Antibody Fv designs against a Nocardia smtB homolog

Target, a transcriptional repressor smtB homolog from Nocardia (possibly one domain of it): MGEPQSTKGSPVQRGQLALRGVDIRAWARRFDLLSDPGRLEILLCLHRCPGITVGELAAATGRTENSISQALRVLRHENFITSTRMGRAVANHLDDPIIHEVLHNIGATHD

Starting Fv: VH: QVQLVQSGAEVKKPGASVKVSCKASGYTSAYSAVSWVRQAPGQGLEWMGWIIPRNGNTNYAQKLQGRVTMTTDTSTSTAYMELRSLRSDDTAVYYCARGLDYPPFTMELWGRGTLVTVSS VL: DIQMTQSPSSVSASVGDRVTITCRASQGIDRALAWYQQKPGKAPKLLIYAASRLQSGVPSRFSGSGSGTDFTLTISSLQPEDFATYYCQQNGDASLTFGGGTKVEIK

This is the structural model for those sequences.
């Protein structure tokens, strides 16, 4: 016990205060999207090589281009990445600074 | 922080060429495109093209294809834009702009601009 | 090339007003859209990227929304320093294009 009994309110009040400080739905959505190994592999590649193409992602991950394209669609829909058409190629890059920090916590590095 | 320092104002005659420089005063990613954007007096922003320093790849606005050349010198962290066969309607402020940390085609950092006046 | 149609071309508003500016792309660009602020005699400044992401150091009264072809920049409570011209810019295609601009004048 550090302080006297009237220091910071009840455990219920302190719990309620903690919930107000965090956007729970947004974090739950991020964790749900990160839980897929294919999407996580893509995000790690985007972190290291901004602008990497679908073909390059397929080569790096060993997944098919169709599988990569489907995963990228999900990430774009959820506003984690932006894609830019460059002639017949598509350049992809990570937009979410929170995901960027999460990737650092799991050991990702910048290129 | 990082600044983009552009060369000074220029006065040119029709038919001449102009080459504007843009030097980064700090770290910038070689993956980030350096865009050139111009603004004629009283007008909006017009994208001219970009160059990616890592590989020298360029993409020019269709309107300017054949008249513009963009280059970089990685040893001096300097990008160049050359516009040839100048006309009076090329009178504008010419900006360089580039990304830093996020999407390579979003312009986080801008030079202060270079006024190019084309008059007879 | 993707054409960006921005409206209105100008707006007069009072301090504290909510100001809304729209941008329409001629083709779908998902969320590949940025918003810039330009004050007279100065270079543009990035406000919003990826349609809705606030650039570091930009006040929270600025927000962006939209996807596909229709996009909106909102200033929730106009301040005296927000007197400027605003531009959208697409990067759904690597041949970048700007909207025509919206001049915000404070009455």
């Amino acid at each position: 016990m550090g302080e006297p009994q009237s220091t910071k309110g009840s455990p219920v009040q302190r719990g309620q205060l903690a919930l107000r400080g965090v956007d729970i739905r947004a974090w739950a959505r991020r964790f749900d999207l990160l839980s897929d190994p294919g999407r996580l592999e893509i995000l790690l590649c985007l972190h290291r090589c901004p602008g990497i193409t679908v073909g390059e992602l397929a080569a790096a991950t060993g997944r098919t281009e169709n599988s990569i394209s489907q995963a990228l669609r999900v990430l774009r829909h959820e506003n984690f990445i932006t894609s830019t058409r460059m002639g017949r190629a598509v350049a992809n890059h990570l937009d979410d600074p929170i995901i960027h920090e999460v990737l650092h916590n799991i050991g990702a590095t910048h290129d | 922080q990082v600044q983009l320092v552009q060369s000074g104002a220029e006065v040119k005659k029709p038919g001449a060429s102009v080459k504007v420089s843009c030097k980064a005063s700090g770290y910038t990613s070689a993956y980030s495109a350096v865009s050139w954007v111009r603004q004629a007096p009283g007008q909006g922003l017009e994208w001219m093209g970009w160059i990616i320093p890592r590989n020298g790849n360029t993409n020019y606005a269709q309107k300017l294809q054949g008249r513009v050349t963009m280059t970089t010198d990685t040893s001096t962290s300097t990008a160049y834009m050359e516009l040839r066969s100048l006309r009076s309607d090329d009178t504008a402020v010419y900006y360089c702009a580039r990304g830093l940390d996020y999407p390579p085609f979003t312009m986080e950092l801008w030079g202060r601009g270079t006024l190019v006046t084309v008059s007879s | 090339d993707i054409q960006m149609t921005q409206s209105p071309s100008s707006v007069s508003a009072s301090v504290g007003d909510r100001v809304t500016i729209t941008c329409r792309a001629s083709q779908g660009i998902d969320r590949a859209l940025a918003w810039y602020q330009q004050k007279p005699g100065k270079a543009p400044k990035l406000l919003i990227y990826a349609a809705s992401r606030l650039q570091s150091g930009v006040p929270s009264r600025f927000s962006g929304s939209g996807s596909g072809t229709d996009f909106t920049l909102t200033i929730s409570s106009l301040q005296p320093e927000d007197f400027a011209t605003y531009y959208c810019q697409q990067n759904g295609d690597a041949s970048l294009t700007f909207g025509g601009g919206t001049k915000v004048e404070i009455k």

The site centered on two target strands, one carrying Thr84, Arg85 and Met86, the other His93. Light-chain CDR-L3 hydrogen-bonded to the first strand, while heavy-chain CDR-H3 rested against both. Light-chain CDR-L1 and CDR-L2 reached the target's neighboring loop residues Asn79, Asp95 and Asp96. Numbering is sequential along each chain, not by an antibody scheme. Every structure and outcome here was predicted by a model, and none was measured in a lab.

Mutant 1. With heavy-chain P104H in CDR-H3, the Fv was predicted to bind about as well as the start. Histidine lay against target His93 just as proline had, apparently trading one ring for another without adding a hydrogen bond. Heavy-chain Tyr102 gained contact with target His100, while light-chain Ala50 lost target Asp95. Proline stayed.

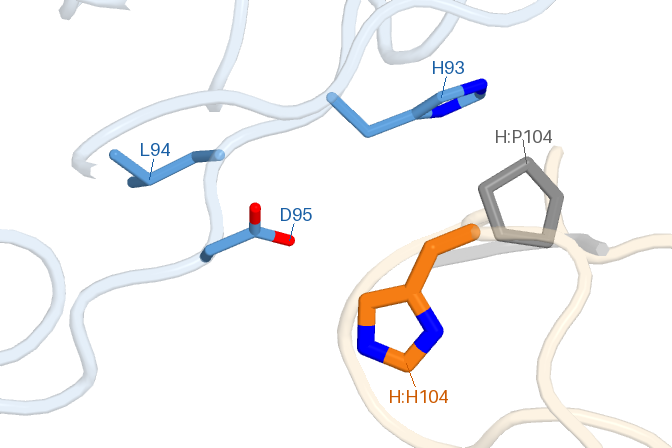
Heavy-chain P104H near target His93, Leu94 and Asp95, with the old side chain gray, the new one orange and target residues blue. Only one of the repeated predictions is pictured each time, with dashes for its possible hydrogen bonds; the discussion ignores those that don't recur across predictions.

Mutant 2. For light-chain D93N in CDR-L3, the prediction was looser binding. Aspartate had formed a salt bridge with target Arg85, whereas asparagine, similar in shape but neutral, only grazed Thr84 and Arg85. The lost charge probably mattered, and a new salt bridge from light-chain Arg53 to target Asp95 did not compensate. Aspartate was kept.

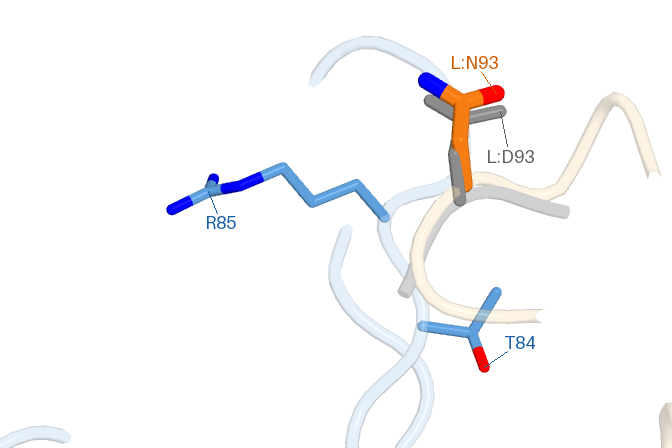
Light-chain D93N beside target Thr84 and Arg85.

Mutant 3. By the model's reckoning, heavy-chain P103S with light-chain N91H made a stronger binder. Light-chain His91 kept the backbone hydrogen bond to target Thr84 and added one through its side chain. Heavy-chain Ser103 gave up proline's contact with target His93, but heavy-chain Phe105 picked it up. Light-chain Arg31 also gained hydrogen bonds to the target backbone at Asn79 and Ile81. The pair may have seated the Fv better along the strands, and both edits were carried forward.

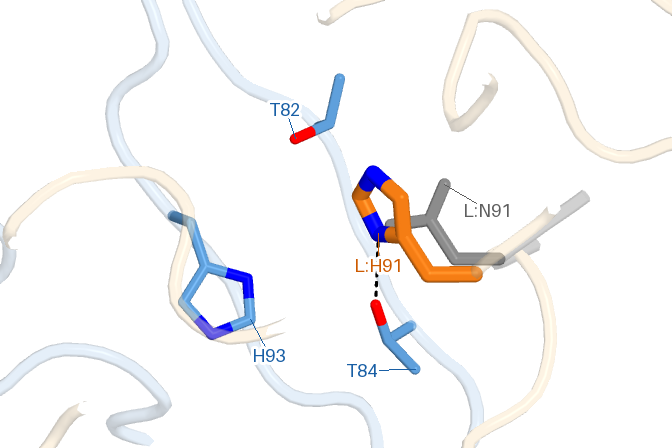
Light-chain N91H with target Thr82, Thr84 and His93.

Mutant 4. Heavy-chain N57K, D101F and P104T were flagged for a predicted affinity gain. In CDR-H2, Lys57 reached target Met86, where asparagine had made no lasting contact. In CDR-H3, Phe101 traded aspartate's hydrogen bond to target His110 for packing against both His100 and His110. Thr104 hydrogen-bonded to the backbone of target Pro50 and, through both backbone and side chain, to His93. Unlike proline, threonine offers an amide hydrogen and a hydroxyl. No edit could be credited alone, and all three joined the best design so far.

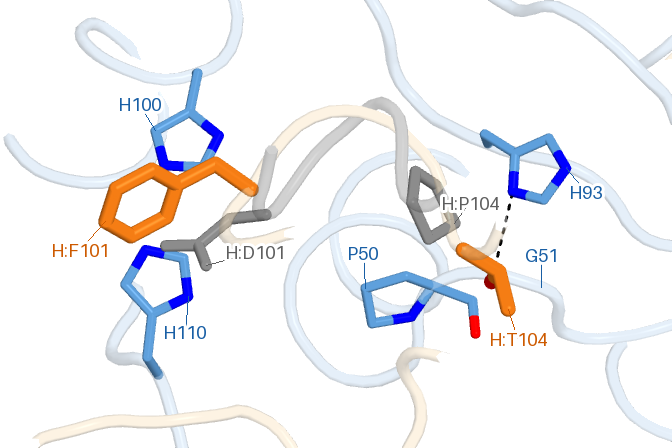
Heavy-chain D101F and P104T among target Pro50, Gly51, His93, His100 and His110.

Mutant 5. With light-chain R31K, Y49W and A94G in place, predicted binding was far worse. The model could not place the Fv reliably, so no new contacts could be read. Light-chain Arg31 had bonded to target Asn79, Ile81 and Asp95, a network that lysine's single amino group would struggle to reproduce. Framework Tyr49 had rested on target Asp95, and Ala94 had touched target Met86 with a methyl that glycine lacks. Any of these could have contributed, and all three edits were dropped.

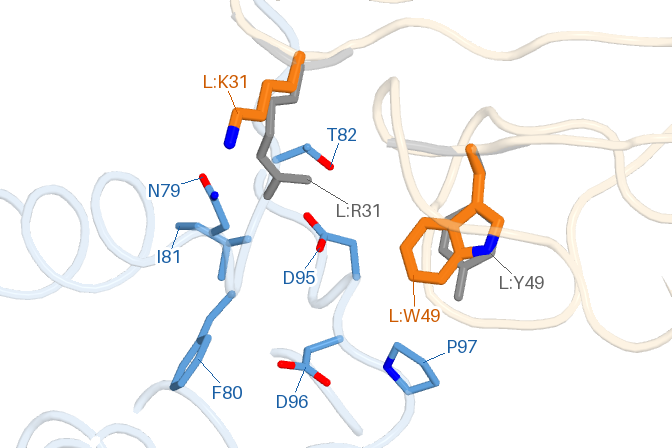
Light-chain R31K and Y49W laid onto the earlier design's pose, near target Asn79, Ile81, Thr82 and Asp95.

Mutant 6. Heavy-chain R54Y in CDR-H2 gave tighter predicted binding. Arginine, despite its complementary charge, had only brushed target Glu56, while tyrosine hydrogen-bonded to it. The stiffer side chain may have held a donor in a better position. Although heavy-chain Phe101 lost its packing on target His100, this became the best design so far.

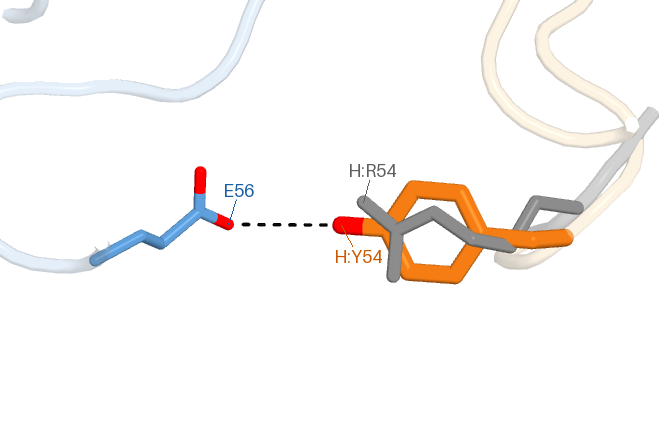
Heavy-chain R54Y facing target Glu56.

Mutant 7. The model reckoned heavy-chain Y31W with light-chain D30E and Y49W a weaker binder than the best design so far. Heavy-chain Trp31 covered target Pro50 as well as Cys49. The longer light-chain Glu30 formed a salt bridge with target Arg76, and light-chain Trp49 added target Pro97 to its Asp95 contact. Heavy-chain Tyr102 lost target Asp95, but contacts mostly grew, so they did not explain the decline. None of the edits was kept.

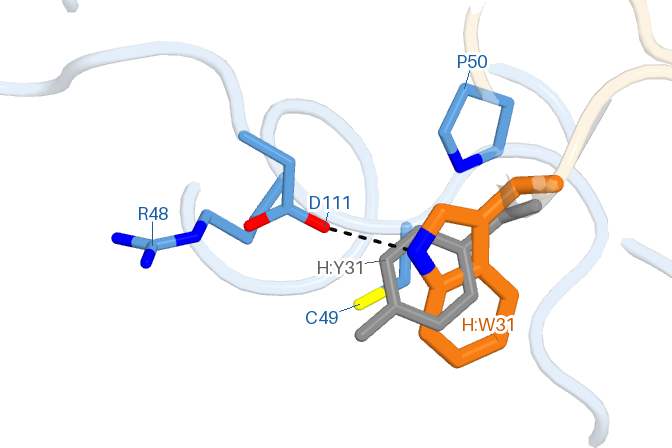
Heavy-chain Y31W near target Arg48, Cys49, Pro50 and Asp111.

Mutant 8. Heavy-chain S103I with light-chain H91N and G92A drew a flag for a large predicted affinity loss. The bulkier heavy-chain Ile103 scarcely met target His93, against which serine had by then settled. Its neighbors Thr104 and Phe105 lost a backbone hydrogen bond and packing, respectively, to the same histidine. Light-chain Asn91 lacked the side-chain bond to target Thr84, though Ala92 kept the backbone bond to target Arg85. The set, which partly undid mutant 3, seemed to loosen the grip on both strands and was discarded.

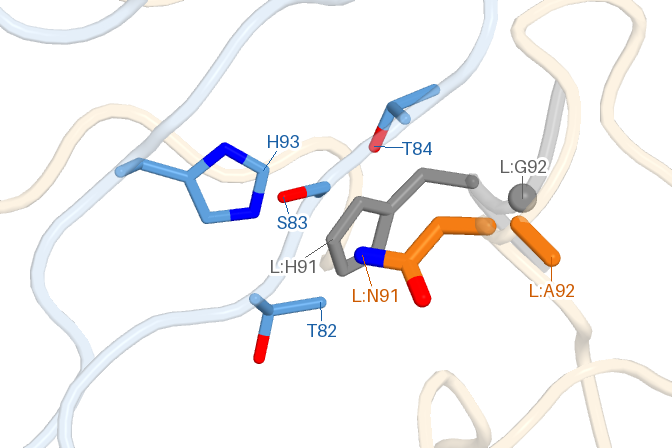
Light-chain H91N and G92A alongside target Thr82, Ser83, Thr84 and His93.

Mutant 9. With heavy-chain L100I and F105L plus light-chain R53K, the Fv was expected to bind far worse. Heavy-chain Ile100 lost a marginal contact with target Pro50. Phe105 had spanned target Thr84, Met86 and His93, but the smaller leucine reached only Thr84. Light-chain Lys53 kept arginine's hydrogen bonds to the target backbone, yet stopped packing along Asp95 to Pro97 and moved its salt bridge from Asp95 to Asp96. Broad, flat side chains may have mattered beyond hydrophobicity or charge. The edits were not kept.

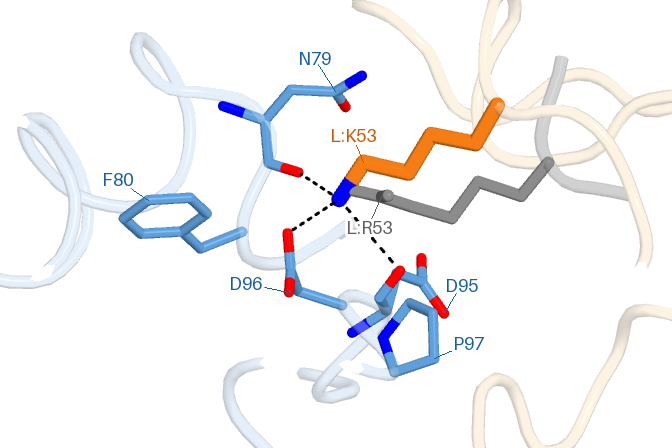
Light-chain R53K near target Asn79, Asp95, Asp96 and Pro97.

Mutant 10. For heavy-chain A30S with light-chain A32T, predicted binding was much like that of the best design so far. Heavy-chain position 30 in CDR-H1 made no stable target contact either way. In CDR-L1, Thr32 packed against target Thr82, which alanine had only skimmed, apparently to little benefit. Both alanines stayed.

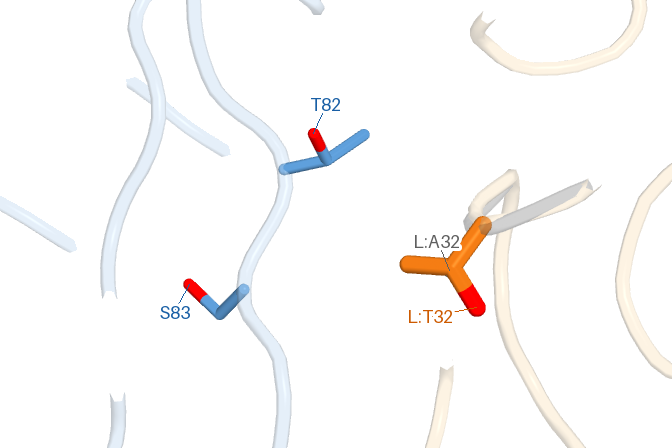
Light-chain A32T next to target Thr82 and Ser83.

Mutant 11. By the model's reckoning, heavy-chain Y54F and F105Y with light-chain D30F made a far weaker binder. No trustworthy pose emerged, leaving only the old contacts as a guide. Heavy-chain Phe54 lacked the hydroxyl that had bonded to target Glu56, while Tyr105 added one to a ring fitted against target Thr84, Met86 and His93. Light-chain Phe30 removed a negative charge near target Arg76. The cause could not be isolated, and the set was dropped.

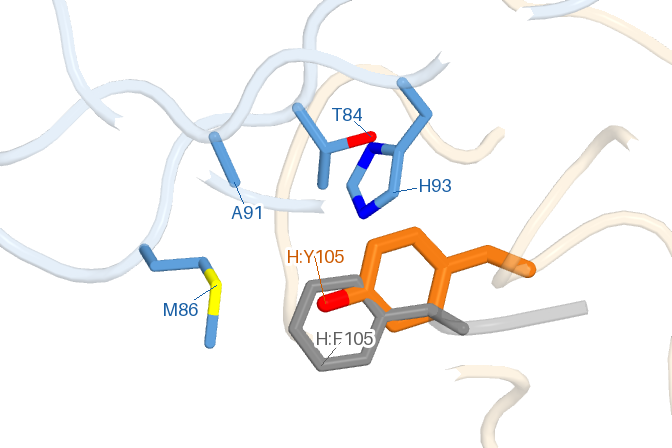
Heavy-chain F105Y with target Thr84, Met86, Ala91 and His93.

Mutant 12. Light-chain S95R was flagged as roughly neutral for predicted affinity. Neither serine nor arginine engaged the target consistently from this CDR-L3 position, so the added charge presumably had no partner. Serine was retained.

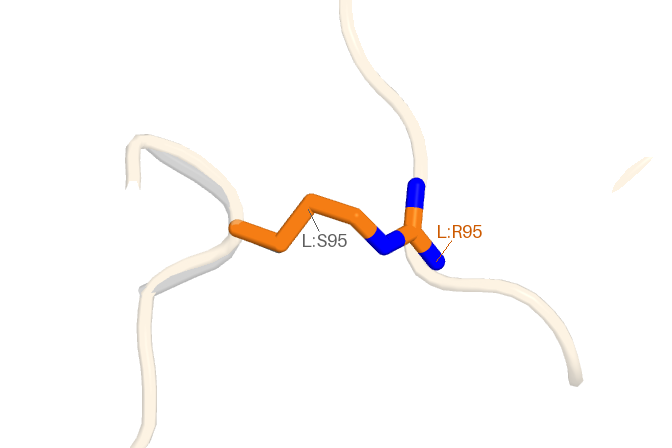
Light-chain S95R, with no target residue close enough to be drawn.

Mutant 13. With heavy-chain Y31H and F101W plus light-chain G92R, modelled binding was worse. The smaller heavy-chain His31 lost target Cys49. Trp101 lay against target Pro97 and His100, but gave up phenylalanine's contact with His110 and its backbone hydrogen bond to His100. Light-chain Arg92 preserved the backbone bond to target Arg85 while placing a like charge beside it, a plausible source of repulsion. None was carried forward.

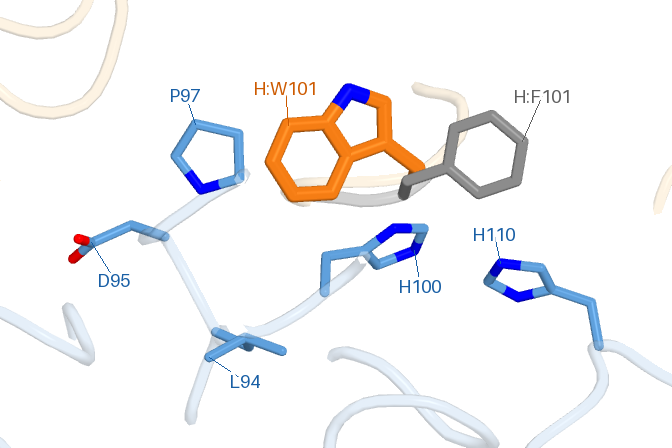
Heavy-chain F101W among target Pro97, His100 and His110.

Mutant 14. Light-chain A32T alone was predicted to bind about as tightly as the best design so far. Threonine again met target Thr82, while heavy-chain Phe105 lost target Met86. As in mutant 10, the extra bulk seemed tolerated but unrewarded, and alanine remained.

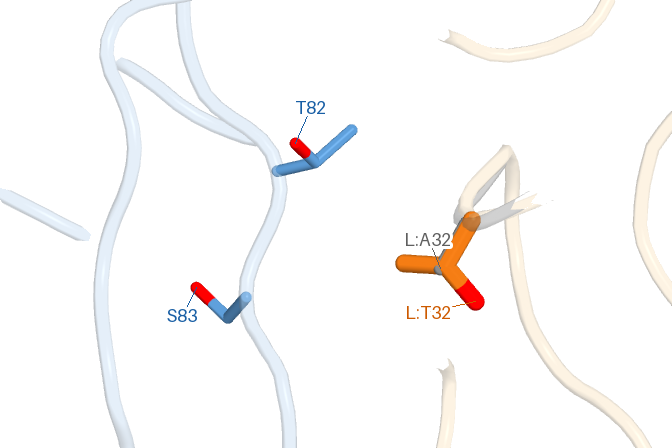
Light-chain A32T on its own, beside target Thr82 and Ser83.

Mutant 15. The model rated heavy-chain S29D with light-chain R31S a far weaker binder. Heavy-chain Asp29 lost only a faint contact with target Pro50. Light-chain Ser31 was too short to keep arginine's hydrogen bonds to target Asn79 and Ile81 or its salt bridge to Asp95. Light-chain Arg53 also lost its bonds to that aspartate. Removing Arg31 was the likelier cause, though it was not tested alone. Both edits were dropped.

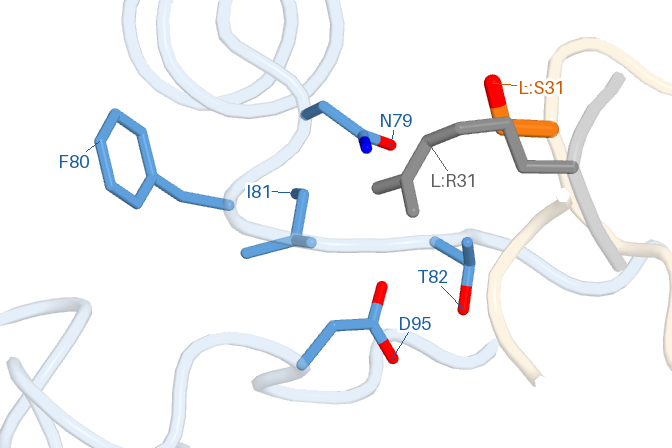
Light-chain R31S near target Asn79, Ile81, Thr82 and Asp95.

The best design overall was mutant 6, carrying heavy-chain R54Y, N57K, D101F, P103S and P104T and light-chain N91H. It had a confidently modelled interface and was predicted to bind far better than the start.

Final Fv: VH: QVQLVQSGAEVKKPGASVKVSCKASGYTSAYSAVSWVRQAPGQGLEWMGWIIPYNGKTNYAQKLQGRVTMTTDTSTSTAYMELRSLRSDDTAVYYCARGLFYSTFTMELWGRGTLVTVSS VL: DIQMTQSPSSVSASVGDRVTITCRASQGIDRALAWYQQKPGKAPKLLIYAASRLQSGVPSRFSGSGSGTDFTLTISSLQPEDFATYYCQQHGDASLTFGGGTKVEIK

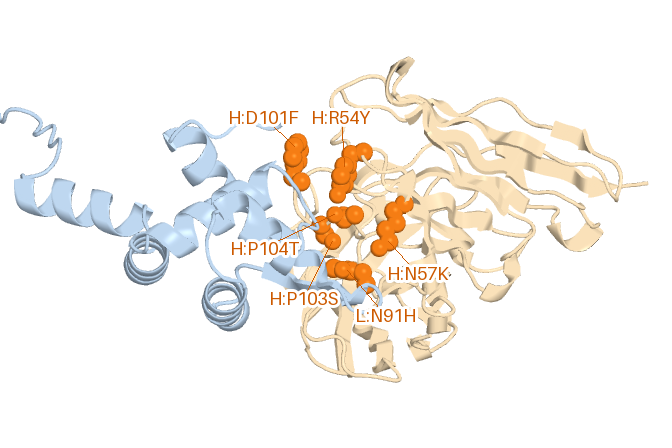
The final complex, with the target pale blue, the binder pale orange and side chains that differ from the start as orange spheres.

The predictions favored hydrogen bonding along the target's Thr84–Arg85 strand, through histidine at light-chain 91 and the backbone of light-chain 92 and 94. Around target Asn79 and Asp95, they favored arginines at light-chain 31 and 53, able to bond to backbone and carboxylate at once. On the heavy chain, they favored small polar residues at 103 and 104 against target His93, and phenylalanine at 105 across Thr84, Met86 and His93. Heavy-chain aromatics completed the interface: Phe101 and Tyr102 near target His100, Trp50 on Met86, and Tyr54 bonded to Glu56. Of the retained edits, only R54Y was isolated.

The predictions disfavored neutralizing light-chain Asp93, at least in the starting design. They also went against combinations that shortened either light-chain arginine, altered heavy-chain Phe105, put a positive charge beside target Arg85 or enlarged contacting aromatics to tryptophan. Extra contacts alone did not ensure better predicted binding.